The target was a Francisellaceae protein annotated as required for attachment to host cells: MKKLTLLLVTNTTKAKAYDVNGFKYSHIEDLEHPQSRLKAQQLTSDSPGNYQSRKFIPASDPHKQEHIHFAKVVIEFIKEAVDKKHYKQVILCAEPYFYGLLRQFFTPILKPLVVKVIEKDYIPLPEHKLNETIEAIIHEPF

The starting design was a minibinder of 65 residues: GPYYIRAYREGDRIVAEVSEDPNFPDLILILPRREGSDDEEEIREAIRRARRRILELYRAYLEGQ

This is the structural model for those sequences.
């Protein structure tokens, strides 16, 4: 029989989580981290085309730090959900760059639960297209 | 540091916004509104979850990763 599955759709700024039981699914929670795009006043000068000496790379990339912070929040969400609801499997639909960040934080317990990774950014999809995509995913073997 | 939580109903969703600057949310949590539920209880639950999520975000800041 199909195992109780957590399906996560995520990119650097948003995560949408779904409970999958057989061919049925329901929405659990959304998380958004607007600062993954970073506020303009925190990152660079107000005149980006005119600061030629600013082409030097900063000591850290503020966007990358915010992406890493959000990845940690998403991993903790997955761990909590798996622990509390006893999900047997995780399906991860993650924008490719963000998947690279997420996988750095997989624990030995979580890693074998992730049975399918789709490296696509489904967050921008209109709701009806996202629903169609989720339906297609849960009807395929994994 | 100090942070603000704003939680409210928006149509069929419960929204909790968490920020150090109320004009620029650091984290937004959105729950589907459960059928037959009390709005005040759903808002309190959203606040509890948002508080847990923002603590994880701030912990990541402190770790310097």
């Amino acid at each position: 029989m199909k195992k109780l599955t957590l399906l996560l759709v995520t990119n650097t700024t948003k995560a949408k989580a779904y409970d999958v039981n057989g061919f049925k699914y329901s929405h659990i929670e959304d998380l958004e981290h607007p600062q993954s795009r970073l506020k303009a006043q925190q990152l660079t000068s107000d005149s980006p085309g005119n600061y030629q000496s600013r082409k030097f790379i900063p000591a850290s990339d503020p966007h990358k730090q915010e992406h890493i912070h959000f990845a940690k929040v998403v991993i903790e969400f997955i761990k909590e959900a798996v622990d509390k609801k006893h999900y047997k499997q995780v399906i991860l639909c993650a924008e490719p760059y963000f998947y690279g960040l997420l996988r750095q934080f997989f624990t030995p317990i979580l890693k074998p639960l992730v049975v399918k990774v789709i490296e696509k950014d489904y967050i921008p999809l209109p709701e009806h297209k996202l629903n169609e995509t989720i339906e297609a995913i849960i009807h395929e073997p994994f | 540091g100090p942070y603000y939580i704003r939680a409210y109903r928006e149509g069929d969703r419960i929204v909790a916004e968490v920020s150090e600057d109320p004009n620029f949310p650091d984290l937004i949590l959105i729950l589907p509104r459960r059928e037959g539920s009390d709005d005040e209880e759903e808002i309190r639950e959203a606040i509890r979850r948002a508080r847990r999520r923002i603590l994880e975000l701030y912990r990541a800041y402190l770790e310097g990763q």

No assay stood behind this work: every structure, contact and binding outcome was a computed prediction.

The site had two parts. An exposed target strand, His27 to Glu32, offered backbone hydrogen bonds and led into His33, Pro34 and Gln35. Beside it lay a target helix bearing His69, Lys72, Val73, Glu76, Phe77 and Glu80. Target Leu31, Val73 and Phe77 formed a hydrophobic patch between the two, bordered by acidic side chains.

The binder's third strand paired with the target strand through the backbones of binder Ile28 and Ile30. Its helix covered the rest, with binder Arg49, Arg52 and Arg53 facing target glutamates, and binder Leu57, Ala60 and Tyr61 gathered around target His69. Each candidate was made from the best design so far, called the parent sequence, and compared with it.

The first candidate, Ile28→Ala + Ala60→Pro, ranked far lower than the starting design. Binder Ile28 had rested against target Pro34 while its backbone paired with target Glu32, and binder Ala60 had fitted against target His69 and Lys72. The mutant could not be placed reliably on the target. Alanine removed most of a strand-favoring side chain, and proline lacked the amide hydrogen needed within a helix, so either mutation could have been responsible.

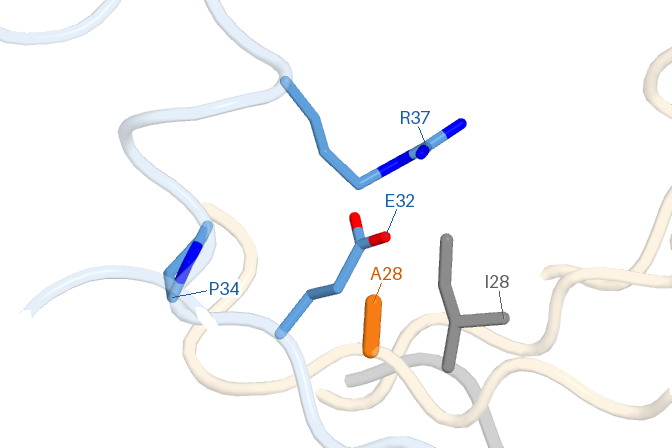
Ile28→Ala beside target Glu32, Pro34 and Arg37, with the old side chain in gray, the new one in orange and target residues in blue. Each close-up shows one of several predicted models, with close polar atoms joined by dashes; some don't hold up in repeat predictions, and the text doesn't count them.

Ile30→Thr was predicted to strengthen binding, and this candidate became the parent sequence. Threonine kept the backbone hydrogen bond to target Asp30 but gave up isoleucine's packing against that residue. Elsewhere, binder Arg52 settled against target Glu80 and binder Arg59 formed a salt bridge with target Glu76, while binder Pro32 lost touch with target Ile28. Threonine plausibly preserved the branched shape that suits a strand while giving an aspartate a more polar neighbor.

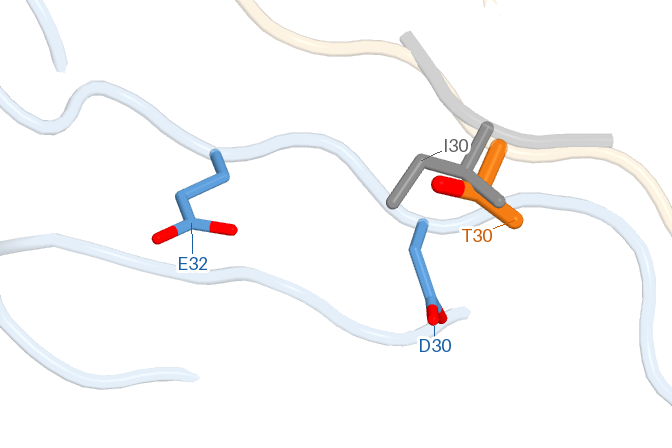
Ile30→Thr with target Asp30 and Glu32.

Arg13→Leu + Pro32→Phe scored far below the parent sequence. Arg13, on the binder's second strand, had made a salt bridge with target Glu127, and binder Pro32 had leaned on target His27. No dependable arrangement of the complex emerged, so there were no new contacts to inspect. The lost charge and the bulky ring at the end of the pairing strand were both possible causes.

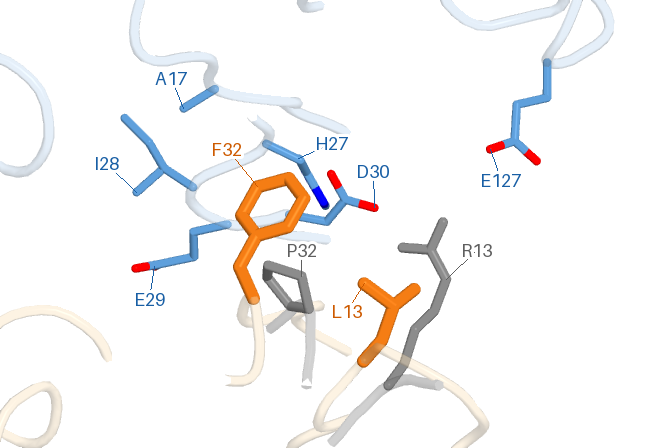
Arg13→Leu + Pro32→Phe overlaid on the parent's pose, near target Ala17, His27, Ile28, Glu29, Asp30 and Glu127.

Pro32→Arg ranked about level with the parent sequence and was not carried forward. The contact with target His27 gave way to a salt bridge with target Glu127. Binder Arg49 also gained a hydrogen bond to the backbone of target Ile28, while binder Arg59 lost its bridge to target Glu76. The gains and losses apparently canceled, and position 32 did not strictly require proline.

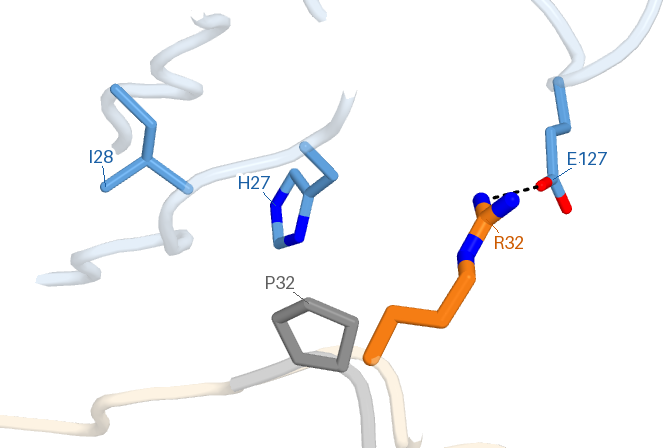
Pro32→Arg with target His27, Ile28 and Glu127.

Gly1→Met + Leu55→Pro was computed to be unfavorable. Neither binder position made a lasting contact with the target, before or after. Nevertheless, binder Arg53 came away from target Leu31, and binder Leu57 from target His33 and His69, although binder Phe24 gained a backbone hydrogen bond to target Gln35. Because the losses flanked position 55, a helix distorted by proline was the likelier explanation, but the two mutations were not separated.

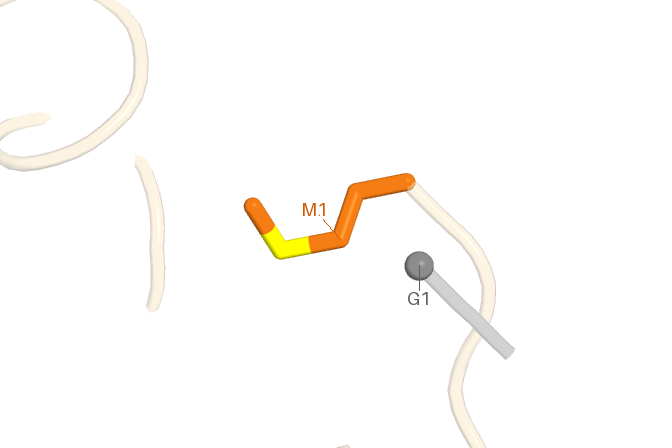
Gly1→Met, with no target residue near enough to be drawn.

Val18→Ile + Thr30→Ile ranked lower. Position 18, in the binder's second strand, stayed out of the interface. The restored Ile30 kept the backbone pairing and lay against target Asp30 and Glu32, and binder Leu27 reached target Val73. However, binder Arg52, Arg53 and Leu57 each lost some packing. The result agreed with the earlier preference for threonine beside these acidic residues, though Val18→Ile may have contributed.

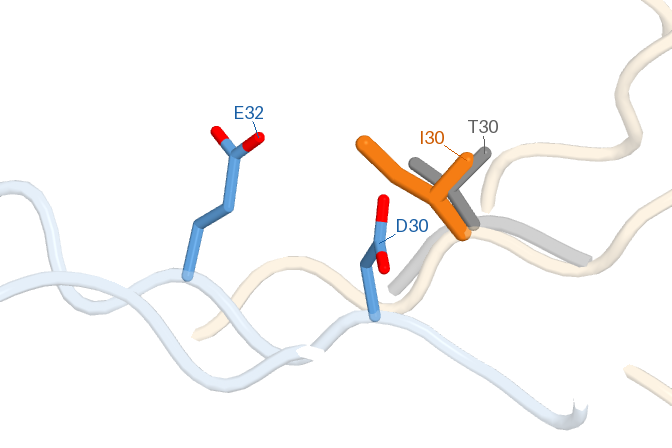
Thr30→Ile with target Asp30 and Glu32.

Leu29→Gly was predicted to weaken binding greatly. In the middle of the pairing strand, binder Leu29 had covered target Glu29 and Leu31, and without its side chain the binder had no well-defined placement. Glycine probably did harm in two ways, by uncovering part of the hydrophobic patch and by loosening a backbone that needed to stay extended.

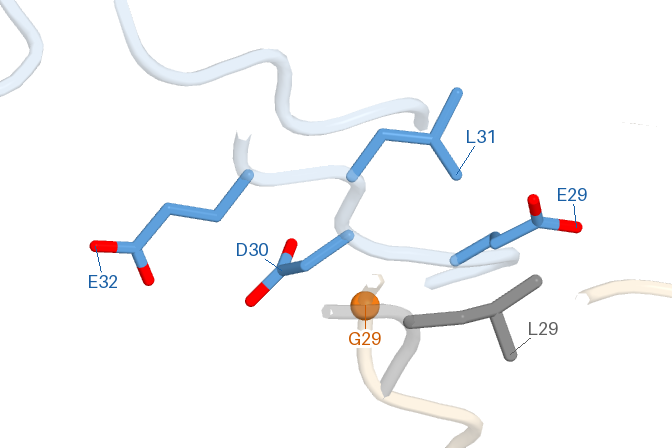
Leu29→Gly overlaid on the parent's pose, with target Glu29, Asp30, Leu31 and Glu32.

The binder mutation Leu31→Gln scored below the parent sequence. Leucine had lain against target Glu29, whereas glutamine only grazed target Ile28 and Glu29. Target Glu29 also lost its contact with binder Leu29 and its salt bridge with binder Arg53. The leucine may have held the glutamate's nonpolar stem in position for that bridge. An acidic target residue therefore did not always call for a polar neighbor.

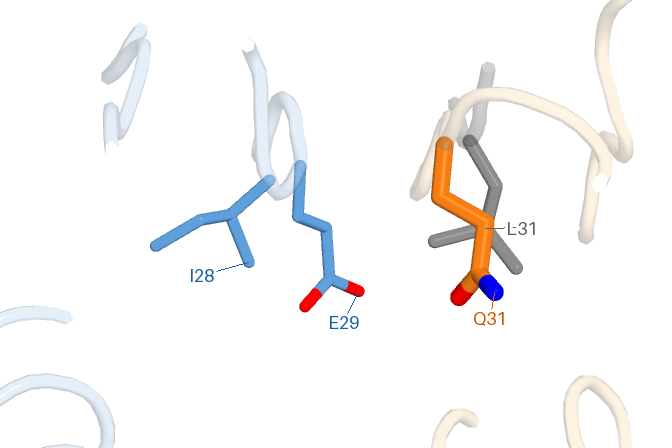
Binder Leu31→Gln with target Ile28 and Glu29.

Pro25→Gln + Arg53→Leu ranked far lower. Pro25, in a binder loop, had only brushed target Pro34 and Gln35. Binder Arg53 had done much more, bridging target Glu29 and Glu80 while lying against target Leu31 and Phe77. Leucine could supply hydrocarbon but no charge to tie the target's strand and helix together. That loss was a plausible reason why the mutant could not be positioned with any certainty, although a more flexible loop may have added to it.

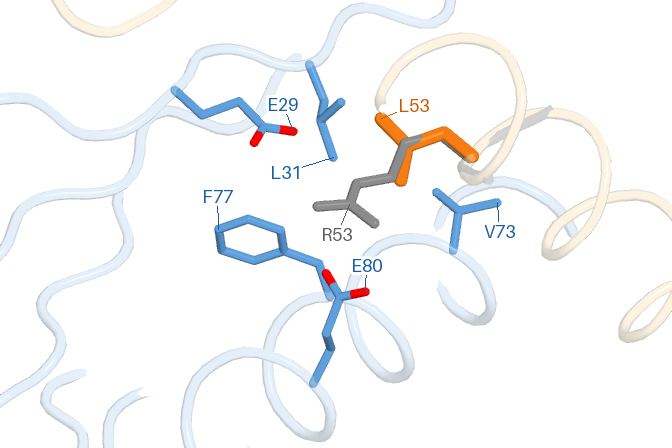
Arg53→Leu overlaid on the parent's pose, with target Glu29, Leu31, Val73, Phe77 and Glu80.

Arg49→Val + Arg59→Asn was computed to be strongly unfavorable. These arginines of the binder helix had formed salt bridges with target Glu29 and Glu76, respectively, and neither shorter, neutral replacement kept a steady hold on the target. The binder shifted, and its Arg52 and Arg53 lost packing against target Glu80 and Leu31. Long, positive side chains appeared to suit this acidic border, but the share due to each arginine remained unknown.

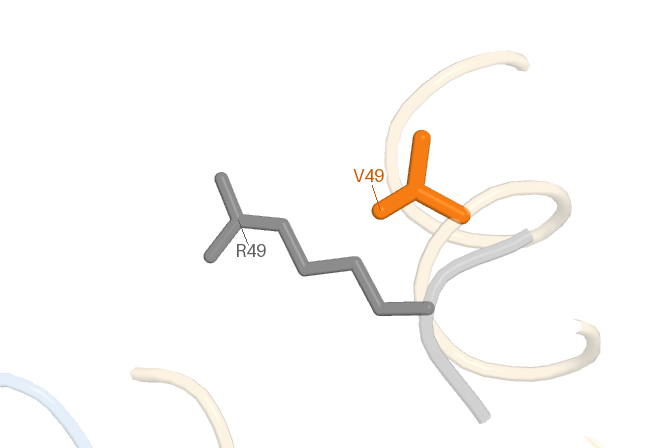
Arg49→Val with the old binder overlaid on the new pose, and no target residue close enough to show.

Asp26→Gln + Ile54→His scored above the parent sequence, and both mutations were carried forward. At the start of the pairing strand, binder Gln26 retained the backbone hydrogen bond to target His33 and added packing against target Gln35. Binder helix position 54 had no regular target contact with either side chain. The longer, uncharged glutamine offered the visible explanation, though His54 could have acted through the binder's fold. The bridge from binder Arg59 to target Glu76 disappeared, suggesting that it was dispensable.

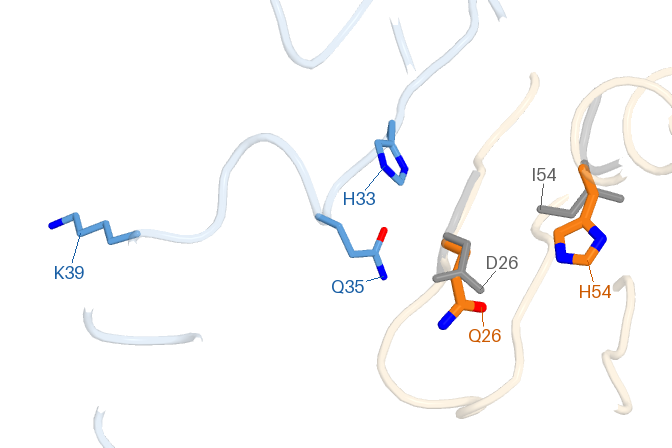
Asp26→Gln + Ile54→His with target His33, Gln35 and Lys39.

Leu57→Ala + Glu63→Tyr was predicted to weaken binding sharply. Binder Leu57 had filled the space among target His33, His69 and Val73, whereas alanine met only target Lys72 and Val73. Near the end of the binder helix, Tyr63 offered no stable contact in place of the salt bridge from Glu63 to target Lys72. Binder Ala60 also left target His69. Packing and charge pairing were lost together, so the cost could not be assigned to either alone.

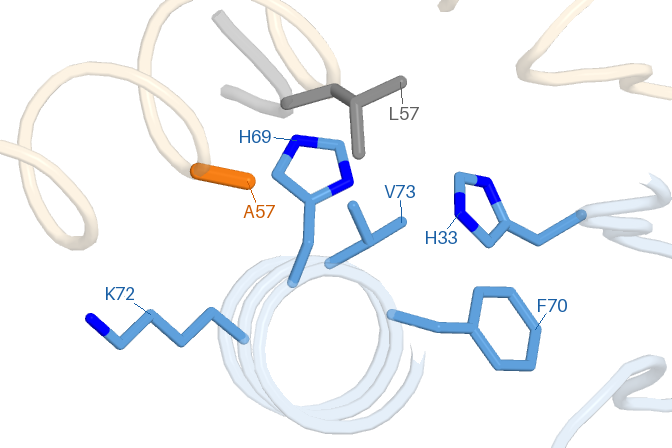
Leu57→Ala with target His33, His69, Phe70, Lys72 and Val73.

With Leu27→Phe, the design ranked far lower. Leu27, on the binder's pairing strand, had made only glancing contact with target Glu32 and Pro34. Phenylalanine reached target Val73, but the binder moved, and among the contacts lost were those from binder Arg13 to target Glu127 and from binder Pro25 to target Gln35. The rigid ring seemed to fit only at the expense of the surrounding interface.

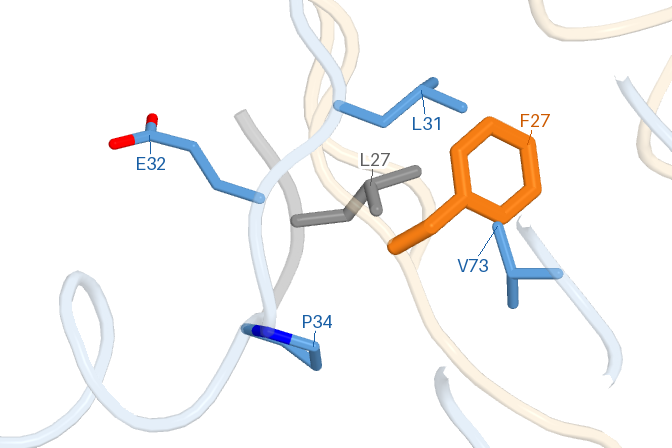
Leu27→Phe with target Leu31, Glu32, Pro34 and Val73.

Gln26→Asp + Leu55→Pro scored far below the parent sequence. Binder Asp26 kept the backbone bond to target His33 but no longer lay against target Gln35, and binder Pro55 stayed clear of the target. Packing also vanished between binder Ile28 and target Glu32, and between binder Glu56 and target Glu76. Both candidates containing Pro55 had now fared poorly, consistent with damage to the helix, and the return to aspartate may have deepened the loss here.

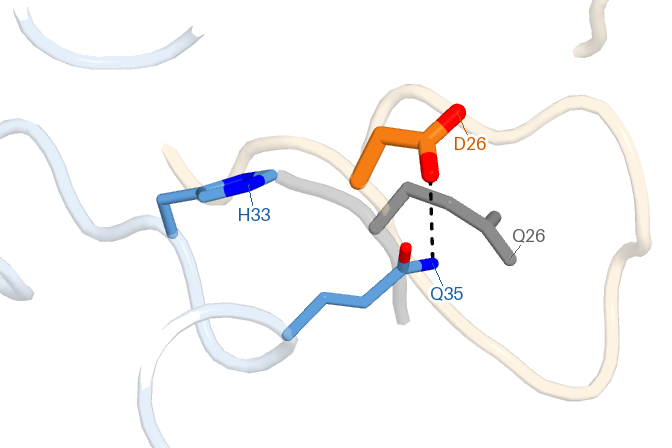
Gln26→Asp with target His33 and Gln35.

Phe24→Leu + Thr30→Asn was computed to be highly unfavorable. In the binder loop, Phe24 had touched target Gln35, whereas Leu24 touched target Leu38. Binder Thr30 by now both paired with and rested against target Asp30, and asparagine did the same. Binder Arg13 lost its bridge to target Glu127, and binder Leu29 its contact with target Glu29. These changes did not readily explain so large a drop; asparagine's weaker preference for strands was one possible factor.

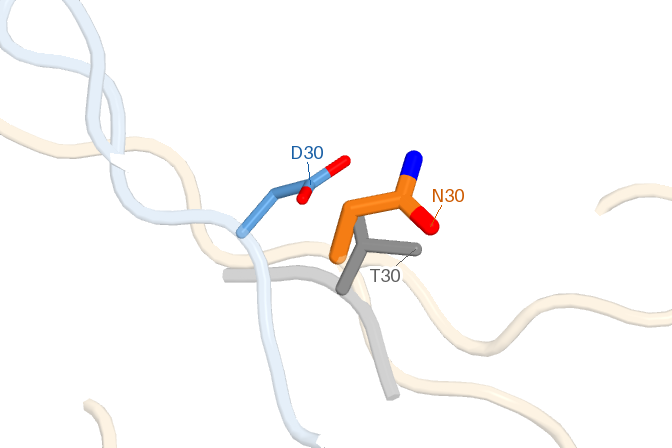
Thr30→Asn with target Asp30.

Gln26→Ala + Leu57→Val ranked far below the parent sequence. Binder Ala26 preserved the backbone bond to target His33 but lost the packing against target Gln35. Binder Val57 retained target Val73 while losing target His33 and His69, and the bridge from binder Glu63 to target Lys72 also broke. Both side chains were probably too short, which fitted the other substitutions at these positions, although neither was ever mutated alone.

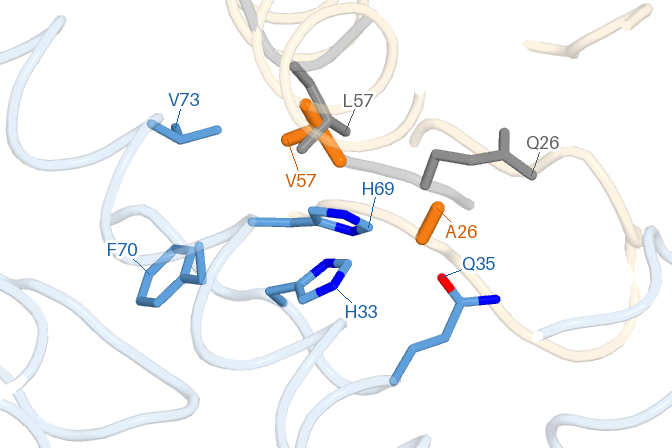
Gln26→Ala + Leu57→Val with target His33, Gln35, His69, Phe70 and Val73.

Ala7→Gly + Ala50→Val was predicted to strengthen binding and gave the new parent sequence. Neither position 7, in the binder's first strand, nor position 50, in its helix, consistently touched the target before or after. Binder Leu27, however, now nestled against target Leu31 and His33, while binder Pro25 lost its backbone bond to target Gln35. Repacking within the binder may have seated the pairing strand better, but the contacts did not establish how.

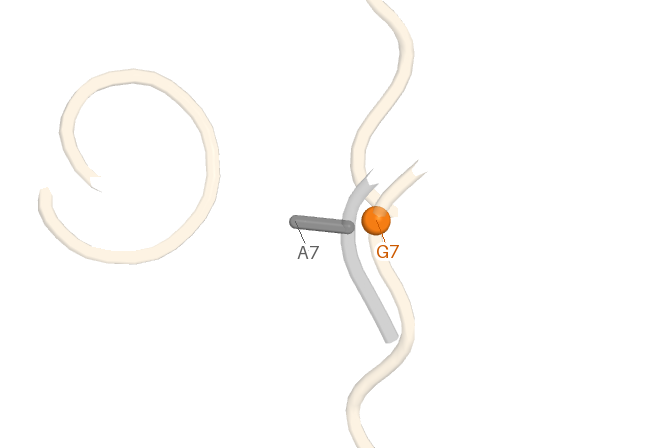
Ala7→Gly, with no target residue within drawing distance.

Glu20→Gln + Leu27→Phe scored far below that parent. Binder loop position 20 remained outside the interface. Binder Phe27 kept leucine's contacts with target Leu31 and His33 and added target Glu32 and Phe70, while binder Arg53 lost contact with target Val73. Since Leu27→Phe had been strongly unfavorable by itself, crowding by the ring was the likely cause. Touching more of the target did not amount to a better predicted fit.

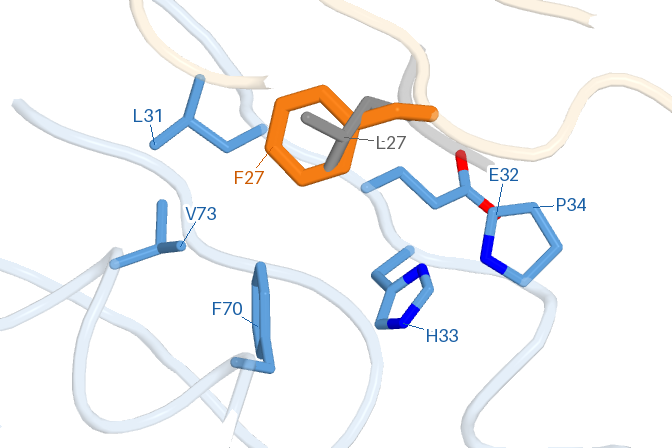
Leu27→Phe with target Leu31, Glu32, His33, Pro34, Phe70 and Val73.

The best design overall carried Ala7→Gly + Asp26→Gln + Ile30→Thr + Ala50→Val + Ile54→His. It ranked far higher than the starting design, and its interface was predicted with confidence.

Its sequence was: GPYYIRGYREGDRIVAEVSEDPNFPQLILTLPRREGSDDEEEIREAIRRVRRRHLELYRAYLEGQ

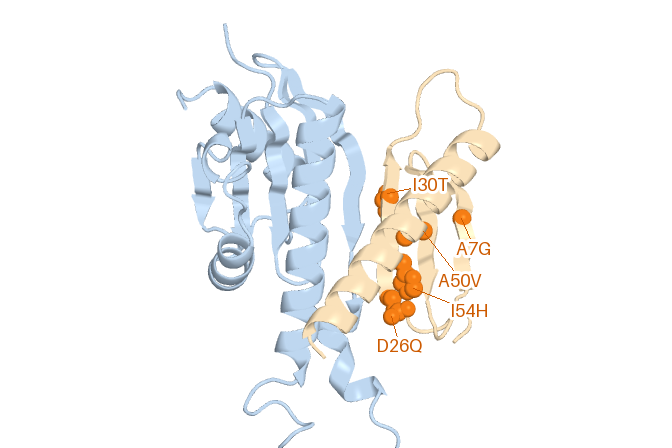
The whole final complex, with the target in pale blue, the binder in pale orange and side chains that differ from the start as orange spheres.

Taken together, the predictions favored a binder strand whose backbone bonded to target Asp30, Glu32 and His33. The clearest side-chain evidence came from single mutations: leucine was preferred at binder positions 27 and 29, over target Leu31, and at binder position 31, against target Glu29. Small, polar, branched threonine suited binder position 30. Binder Gln26 against target Gln35 and Ile28 against target Pro34 were supported only by paired mutations, while binder position 32 accepted either proline or arginine.

Along the binder helix, where the evidence also came from pairs, the predictions favored arginines facing target Glu29 and Glu80, with Arg53 reaching both and covering the hydrophobic patch. The best design also kept a full-length Leu57 among target His33, His69 and Val73, a small Ala60 against the target helix, and Glu63 opposite target Lys72. The changes to avoid were proline in the helix, glycine in the pairing strand, phenylalanine at binder position 27, shortened packing residues and loss of the central arginines. Positions away from the target also mattered, as binder Gly7 and Val50 together showed, probably by adjusting how the strand and helix met the site.